# Mutational analysis of a nanobody against phosphoribosyl-AMP cyclohydrolase

The target was phosphoribosyl-AMP cyclohydrolase, an enzyme of histidine biosynthesis.

Target sequence: MTHPVITAARFNEAGLIPAIAQQHDTGEVLMMAWMNAESIAESLSTGQVCYFSRSRGKLWRKGESSGHVQRLVEMRLDCDGDTLLLLVEQTGPACHTGAHNCFFRRVTKDGLEEIA

Starting nanobody (VHH): EVQLVESGGGLVQAGGSLRLSCAASGFTSDDTIMYWYRQAPGKEREWVAAINTGGTTRYADSVKGRFTISRDNSKNTVYLQMNSLKPEDTAVYYCNVLERRSTRITGDYWGQGTQVTVSS

The two are predicted to dock like this:
Amino acid sequence: MTHPVITAARFNEAGLIPAIAQQHDTGEVLMMAWMNAESIAESLSTGQVCYFSRSRGKLWRKGESSGHVQRLVEMRLDCDGDTLLLLVEQTGPACHTGAHNCFFRRVTKDGLEEIA
Amino acid sequence: EVQLVESGGGLVQAGGSLRLSCAASGFTSDDTIMYWYRQAPGKEREWVAAINTGGTTRYADSVKGRFTISRDNSKNTVYLQMNSLKPEDTAVYYCNVLERRSTRITGDYWGQGTQVTVSS
């Protein structure tokens, strides 16, 4: 059974599509990761976001070890079909470093500065 | 209105078993995802297990192989069978139900919690 979003999505040559996770109520951009057809189907079925880990070559069920799952509020496909937006409910840190979102390093003229 | 009634908590020796229940009512959609969460004193609430309407289950790593979530759709009831209990499983356990329409969350309901205490 293939959800129509999987048919409409334009996966890259590795069978992956980028996905941006956004906090559903505040609009905070939490992270970006990759999904394949299987991880999209699992996310929709379970209501918990599942990514594909490029480094480990397998599904990554966000929060399975930490208990800080991303509950899928809504999934959207962009106009070109090559990016997913995941509206999620995230309690606690989204980033493996403990940060609430993964975009905590500001680019400056001379380098990188951590946002507090 | 939606109501969640939890039961089955209590005191148990390490290595023992408990079965939690949560009877849910009042939903307007037949697409629900049922969860168990837990919160130990001084810790953040953490996800334990999930089950969708079709019976697909997921478990936190800390409970895999020991806990089993199940549901009875005719009774709108979710269960958590907890085996091989450890002192670190001591927590208030919460039932949570997400109501969905077309995969979008339309309702998010929590029970009052039931205490599970595992003594060594």

The site on the target comprised a helical stretch from E42 to T46, loops bearing Q48 and E64 to V69, and strand residues including R61, R71, V73 and E74. The binder met this surface with all three complementarity-determining regions (CDRs) and part of its framework. Numbering is sequential along each chain and follows no antibody scheme.

All structures and binding effects described here were computed, not measured. Each variant was made from, and compared with, the best design so far, termed the incumbent.

## N96R

In the binder's CDR3, N96 formed a hydrogen bond with target R71. Its mutation to arginine sent predicted binding sharply downward. No reliable pose emerged, plausibly because the longer, positively charged side chain crowded and repelled R71.

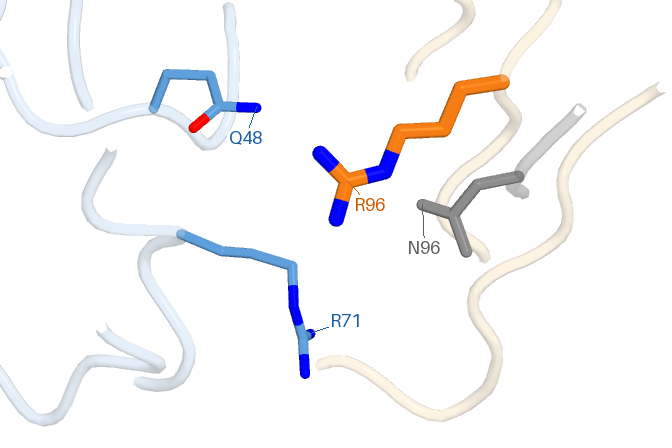
N96R beside target Q48 and R71, with the old side chain in gray, the new one in orange and target residues in blue. These views use one predicted model apiece and draw its polar contacts as dashes; some don't hold up in repeat predictions, and the text doesn't count them.

## T103L

T103, also in CDR3, rested against L44 of the target helix. For leucine at this position, the computed verdict was favorable, and T103L was carried forward. L103 kept the L44 contact, while binder I105 lost its backbone hydrogen bond to target V73. A larger, wholly nonpolar side chain probably suited the target leucine better than threonine had.

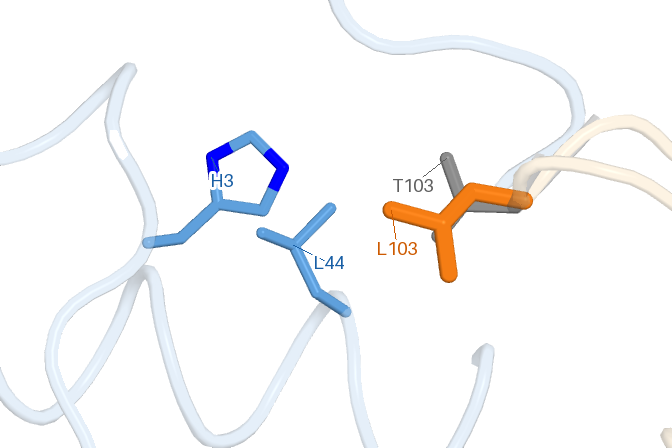
T103L with target H3 and L44.

## R58K

R58 of CDR2 lay against target E42 and R61, forming a salt bridge with the former despite the like charge of the latter. With lysine here, predicted association was strongly disfavored relative to the incumbent. K58 retained the salt bridge but packed against target T46 instead of E42 and R61. Charge alone thus seemed insufficient, and the flat guanidinium group of arginine may have fitted better.

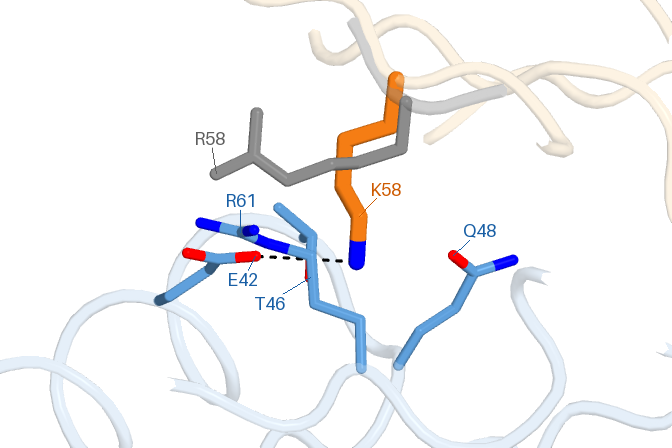
R58K among target E42, T46, Q48 and R61.

## R100Q

In CDR3, R100 donated a hydrogen bond to the backbone of target L44. Modelled engagement waned greatly when glutamine replaced it, and the variant could not be placed with confidence. Although glutamine can donate hydrogen bonds, it may have lacked the reach or charge to engage backbone carbonyls near the end of the helix.

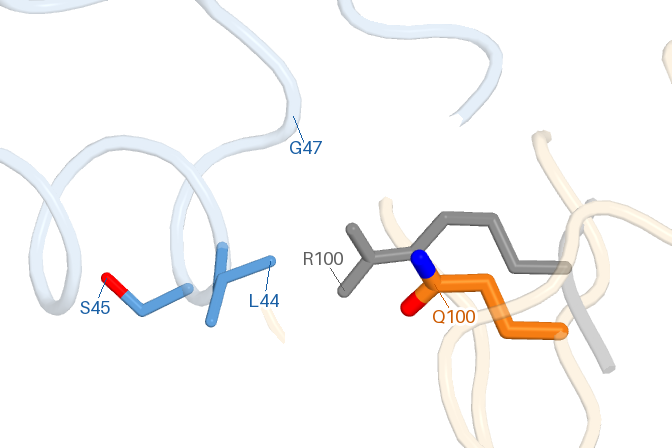
R100Q near target L44, S45 and G47.

## R58Y

Tyrosine was substituted for binder R58, the neighbor of target E42 and R61. The predicted binding call was a loss. Y58 contacted target E42, S45 and T46 and hydrogen-bonded to S45, but the salt bridge was gone. The framework also shifted, with binder W47 leaving target Q48 and G67 for R61 and E64. Together with the lysine result, this suggested that the position benefited from both charge pairing and close packing with E42.

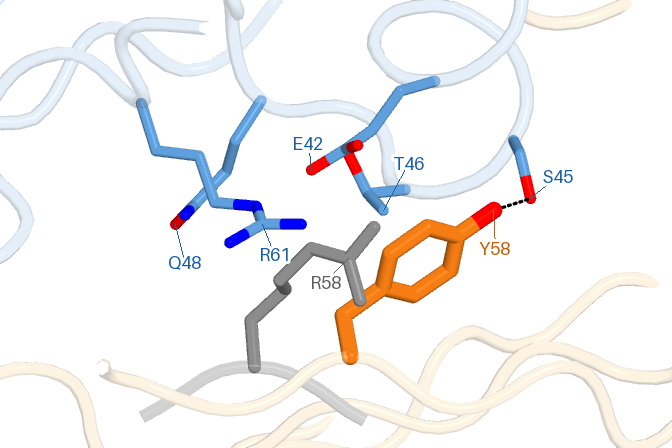
R58Y with target E42, S45, T46, Q48 and R61.

## Y35R

Y35 of CDR1 leaned on target Q48 and hydrogen-bonded to the backbone of T46. Arginine in its place moved predicted binding steeply downward. No dependable complex was obtained, so the cause remained uncertain, although a positive charge near target R71 was a plausible liability.

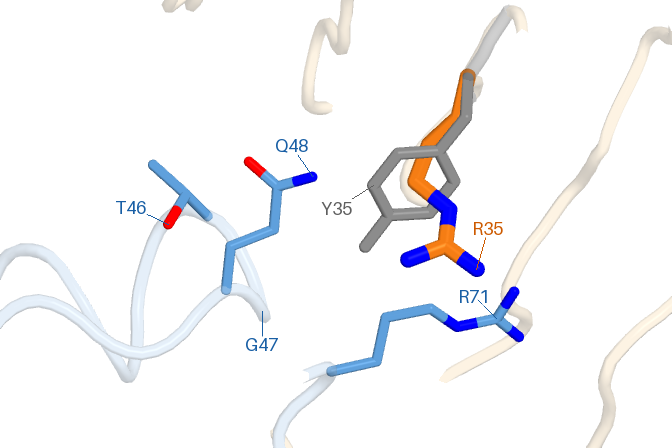
Y35R laid onto the earlier design's pose, with target T46, G47, Q48 and R71.

## N96D

Binder N96, a hydrogen-bond partner of target R71, was changed to the similarly sized aspartate. The computed verdict was strongly unfavorable, and no convincing pose was found. Charge complementarity would have suggested the opposite. Since arginine had also fared badly, this position may have been too enclosed to accommodate a charge of either sign.

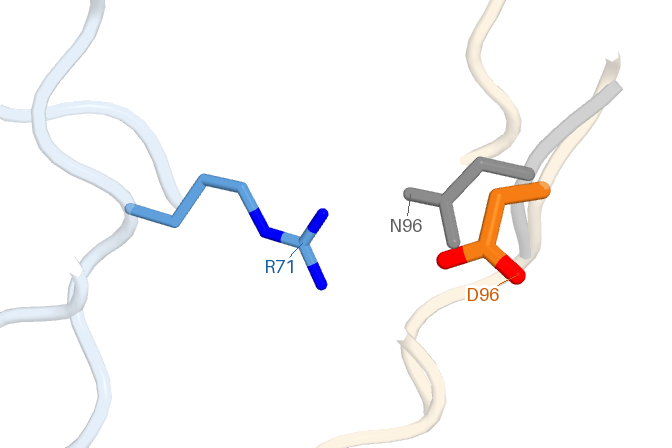
N96D superimposed on the earlier design's pose, beside target R71.

## Y35I

Isoleucine replaced binder Y35, which had contacted target T46 and Q48. Predicted association was on par with that of the incumbent, which was retained. I35 made no persistent target contact. Among other rearrangements, binder W47 gained a hydrogen bond to target Q48, and binder R100 gained one to the backbone of target S45, perhaps in compensation. Tyrosine therefore appeared dispensable, implying that the Y35R penalty came from the arginine itself.

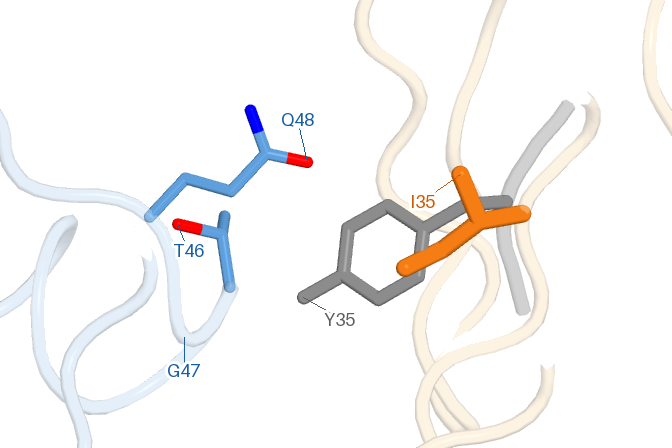
Y35I next to target T46, G47 and Q48.

## I33S

I33 of CDR1 sat against target T46. On mutation to serine, modelled engagement weakened markedly. S33 only grazed T46, and a new hydrogen bond from binder R100 to the backbone of target S45 did not offset the change. The small polar side chain probably removed useful nonpolar cover from the helix end.

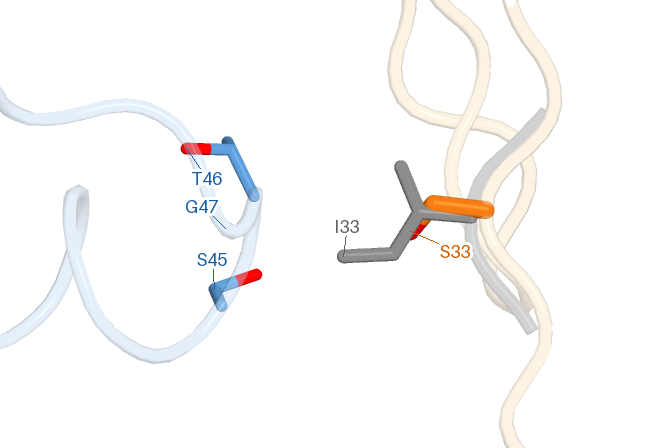
I33S with target S45, T46 and G47.

## R100E

This mutation reversed the charge of binder R100, the donor to the backbone of target L44. The prediction was a large loss of binding, with no trustworthy pose. Glutamate cannot normally donate that hydrogen bond and would face electronegative carbonyl oxygens. As with glutamine, the result pointed to a preference for a long, cationic donor.

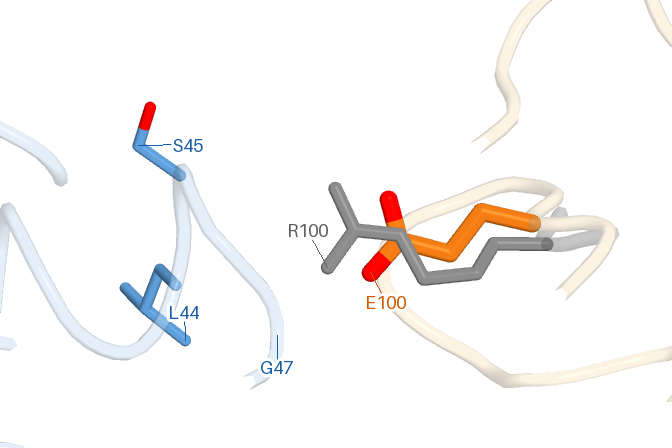
R100E laid onto the earlier design's pose, near target L44, S45 and G47.

## T56S

T56 of CDR2 made only glancing contact with target T46. Trimming it to serine shifted predicted binding downward. S56 had no stable contact with the target, while binder R58 came to rest on T46. These small differences did not clearly explain the result.

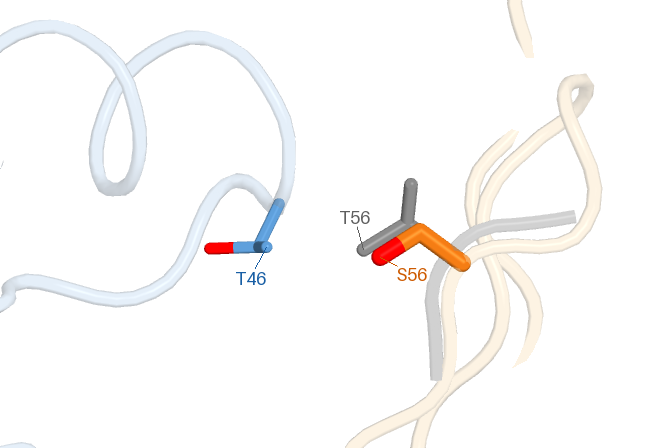
T56S beside target T46.

## Y59L

Y59, also in CDR2, lay at the edge of the interface, just brushing target E64. For leucine here, the computed verdict was neutral, and the mutation was not kept. L59 remained equally marginal, although binder L98 lost its packing against target R71. The side chain at position 59 probably contributed little to the interface.

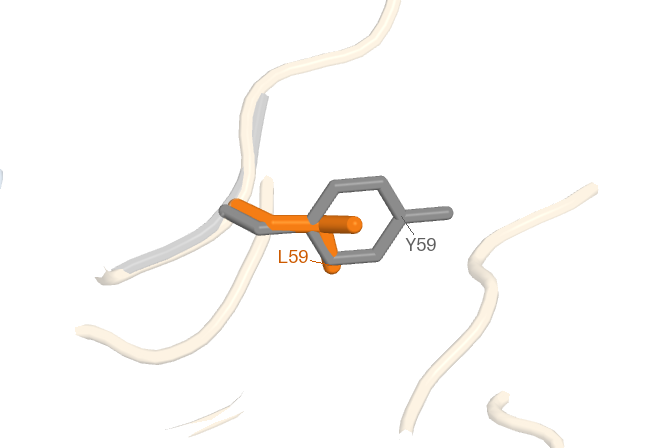
Y59L, with no target residue close enough to be drawn.

## D108G

D108 of CDR3 formed a salt bridge with target R71 while lying near the like-charged target E89. For the binder carrying glycine instead, predicted association was heavily disfavored, and its position on the target was unresolved. Losing the salt bridge presumably outweighed any relief of repulsion, though glycine may also have loosened the loop.

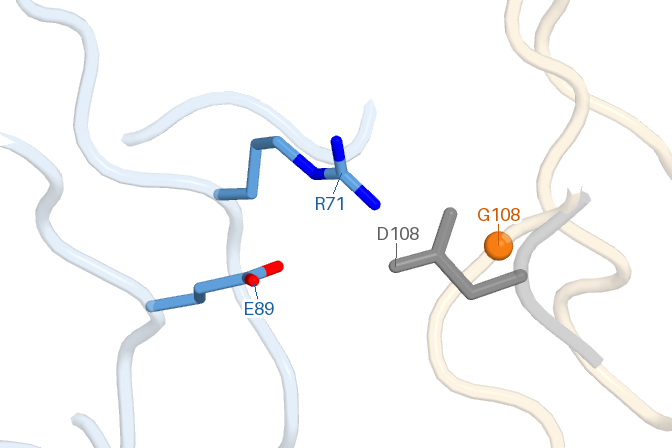
D108G superimposed on the earlier design's pose, with target R71 and E89.

## I105V

I105 of CDR3 packed against V73 on a target strand. When it was shortened to valine, modelled engagement intensified, making T103L/I105V the incumbent. V105 preserved the packing and recovered the backbone hydrogen bond to V73. Binder R104 and R58 gained contact with target E74 and T46, respectively, while binder Y35 lost its hydrogen bond to T46. The smaller, still β-branched residue may have let CDR3 settle closer to the strand.

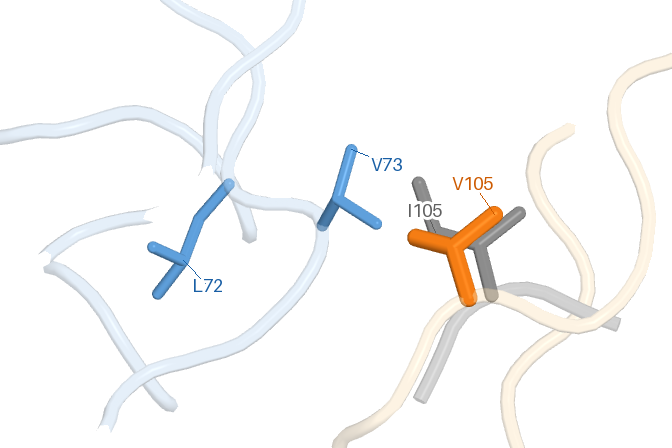
I105V alongside target L72 and V73.

## I33A

In the new incumbent, binder I33 only skimmed target S45, T46 and G47. The predicted binding call for alanine at this position was a loss. A33 kept just a faint contact with T46, although binder Y35 regained its hydrogen bond to that residue. As with serine, reduced nonpolar bulk was the likely cause.

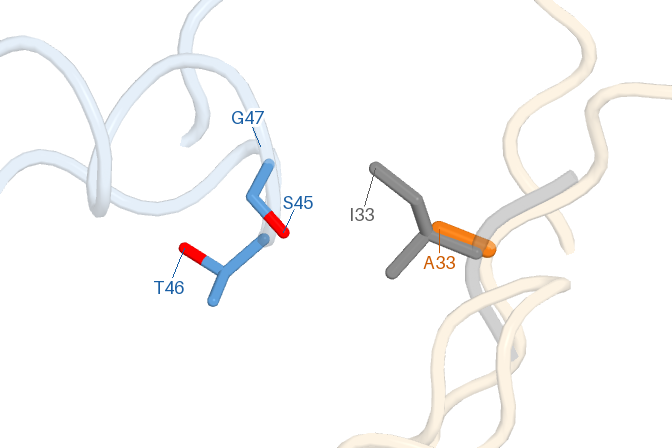
I33A near target S45, T46 and G47.

## L98I

L98 of CDR3 lay against target R71. Exchanging it for its isomer isoleucine moved predicted binding in neither direction, and the incumbent stood. I98 still contacted R71, while packing on target E64 passed from binder K64 to W47. Similar size and hydrophobicity apparently mattered more than the position of the branch.

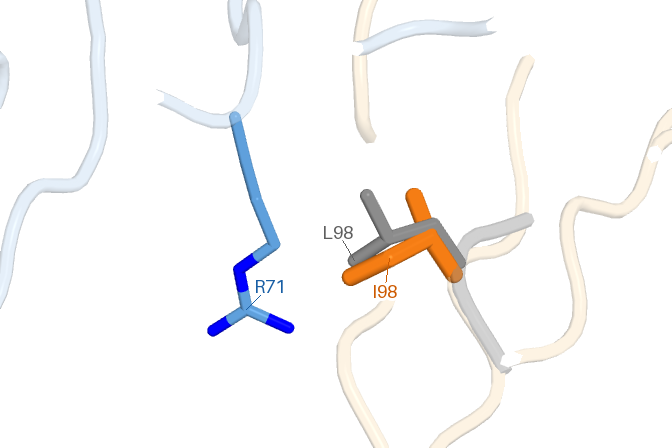
L98I beside target R71.

## I33T

Threonine, which is also β-branched, replaced binder I33 at its light contact with target S45, T46 and G47. The computed verdict was unfavorable. T33 formed a hydrogen bond to the T46 backbone, but binder R58 lost its packing on that residue. Across serine, alanine and threonine, the simplest inference was that this position preferred a larger hydrophobic side chain, for which a hydrogen bond was no substitute.

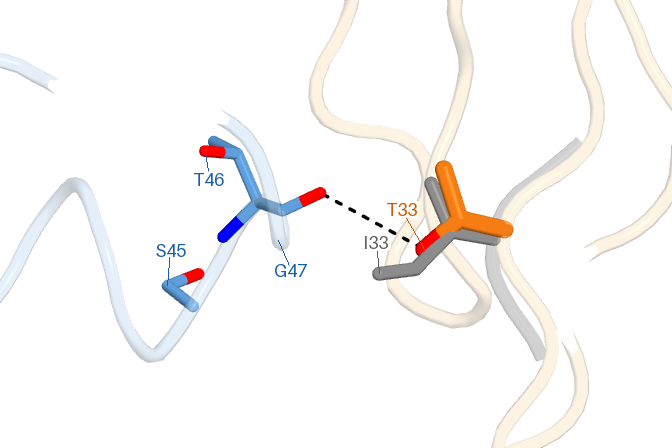
I33T with target S45, T46 and G47.

## L98F

Binder L98, in contact with target R71, was mutated to phenylalanine. Predicted association was favored over that of the incumbent, and L98F joined T103L/I105V. F98 packed against R71, where an aromatic face could offer a cation–π interaction unavailable to leucine or isoleucine. Changes nearby may also have helped: binder Y37 hydrogen-bonded to R71, Y35 regained its bond to target T46, and L103 reached target H3. Binder R58, however, no longer packed on T46.

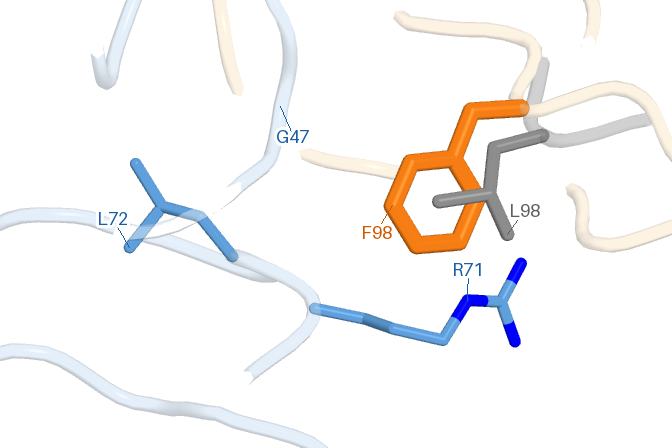
L98F with target G47, R71 and L72.

## A50Y

A50 of CDR2 scarcely reached target Q48. With tyrosine in its place, modelled engagement waned substantially. Y50 packed against target T46 and Q48 and hydrogen-bonded to T46, but binder R58 exchanged its packing on target E42 for contact with the like-charged R61. The bulky ring may have displaced R58, at a cost exceeding the value of its own contacts.

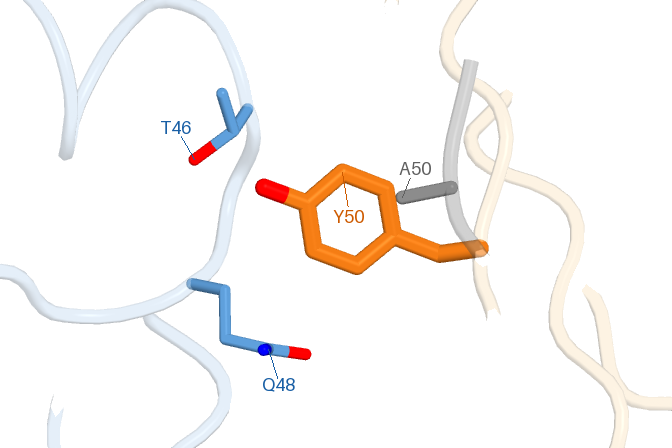
A50Y next to target T46 and Q48.

## T103L/I105V/L98F

The best design overall combined three CDR3 mutations, T103L/I105V/L98F. It was predicted to bind far better than the starting nanobody, and its interface was modelled with confidence.

Final sequence: EVQLVESGGGLVQAGGSLRLSCAASGFTSDDTIMYWYRQAPGKEREWVAAINTGGTTRYADSVKGRFTISRDNSKNTVYLQMNSLKPEDTAVYYCNVFERRSLRVTGDYWGQGTQVTVSS

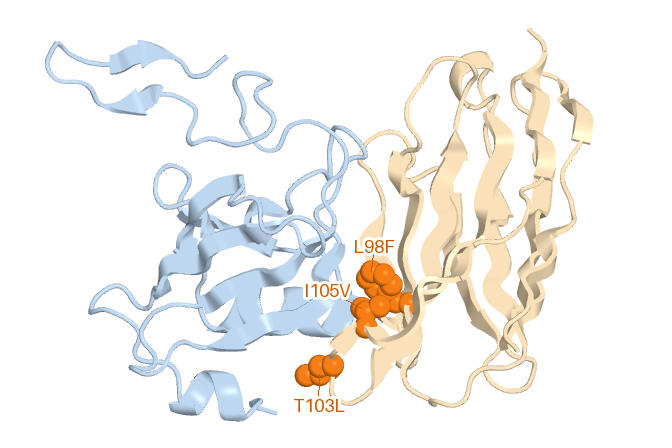
The final complex, with the target in pale blue, the binder in pale orange and the side chains that differ from the start as orange spheres.

The predictions favored a binder that surrounded target R71 with complementary groups: neutral N96, acidic D108 and aromatic F98, accompanied by the hydroxyl of Y37. At the target helix, they favored binder R58 against E42, R100 at the L44 backbone, and sizeable hydrophobic residues at binder positions 33 and 103. Beside target V73, the compact V105 was preferred to isoleucine. Binder N52 also bonded to the helix, and framework residues E46, W47, D61 and K64 met the target loops, but none of these was varied.

Binder positions 35 and 59 tolerated aliphatic replacements without predicted gain. The changes to avoid were charge at binder position 96, arginine at 35, replacement of R58, R100 or D108, smaller side chains at 33 or 56, and a bulky ring at 50. Overall, the predictions favored keeping the polar anchors in place while refining the fit of the nonpolar CDR3 side chains around them.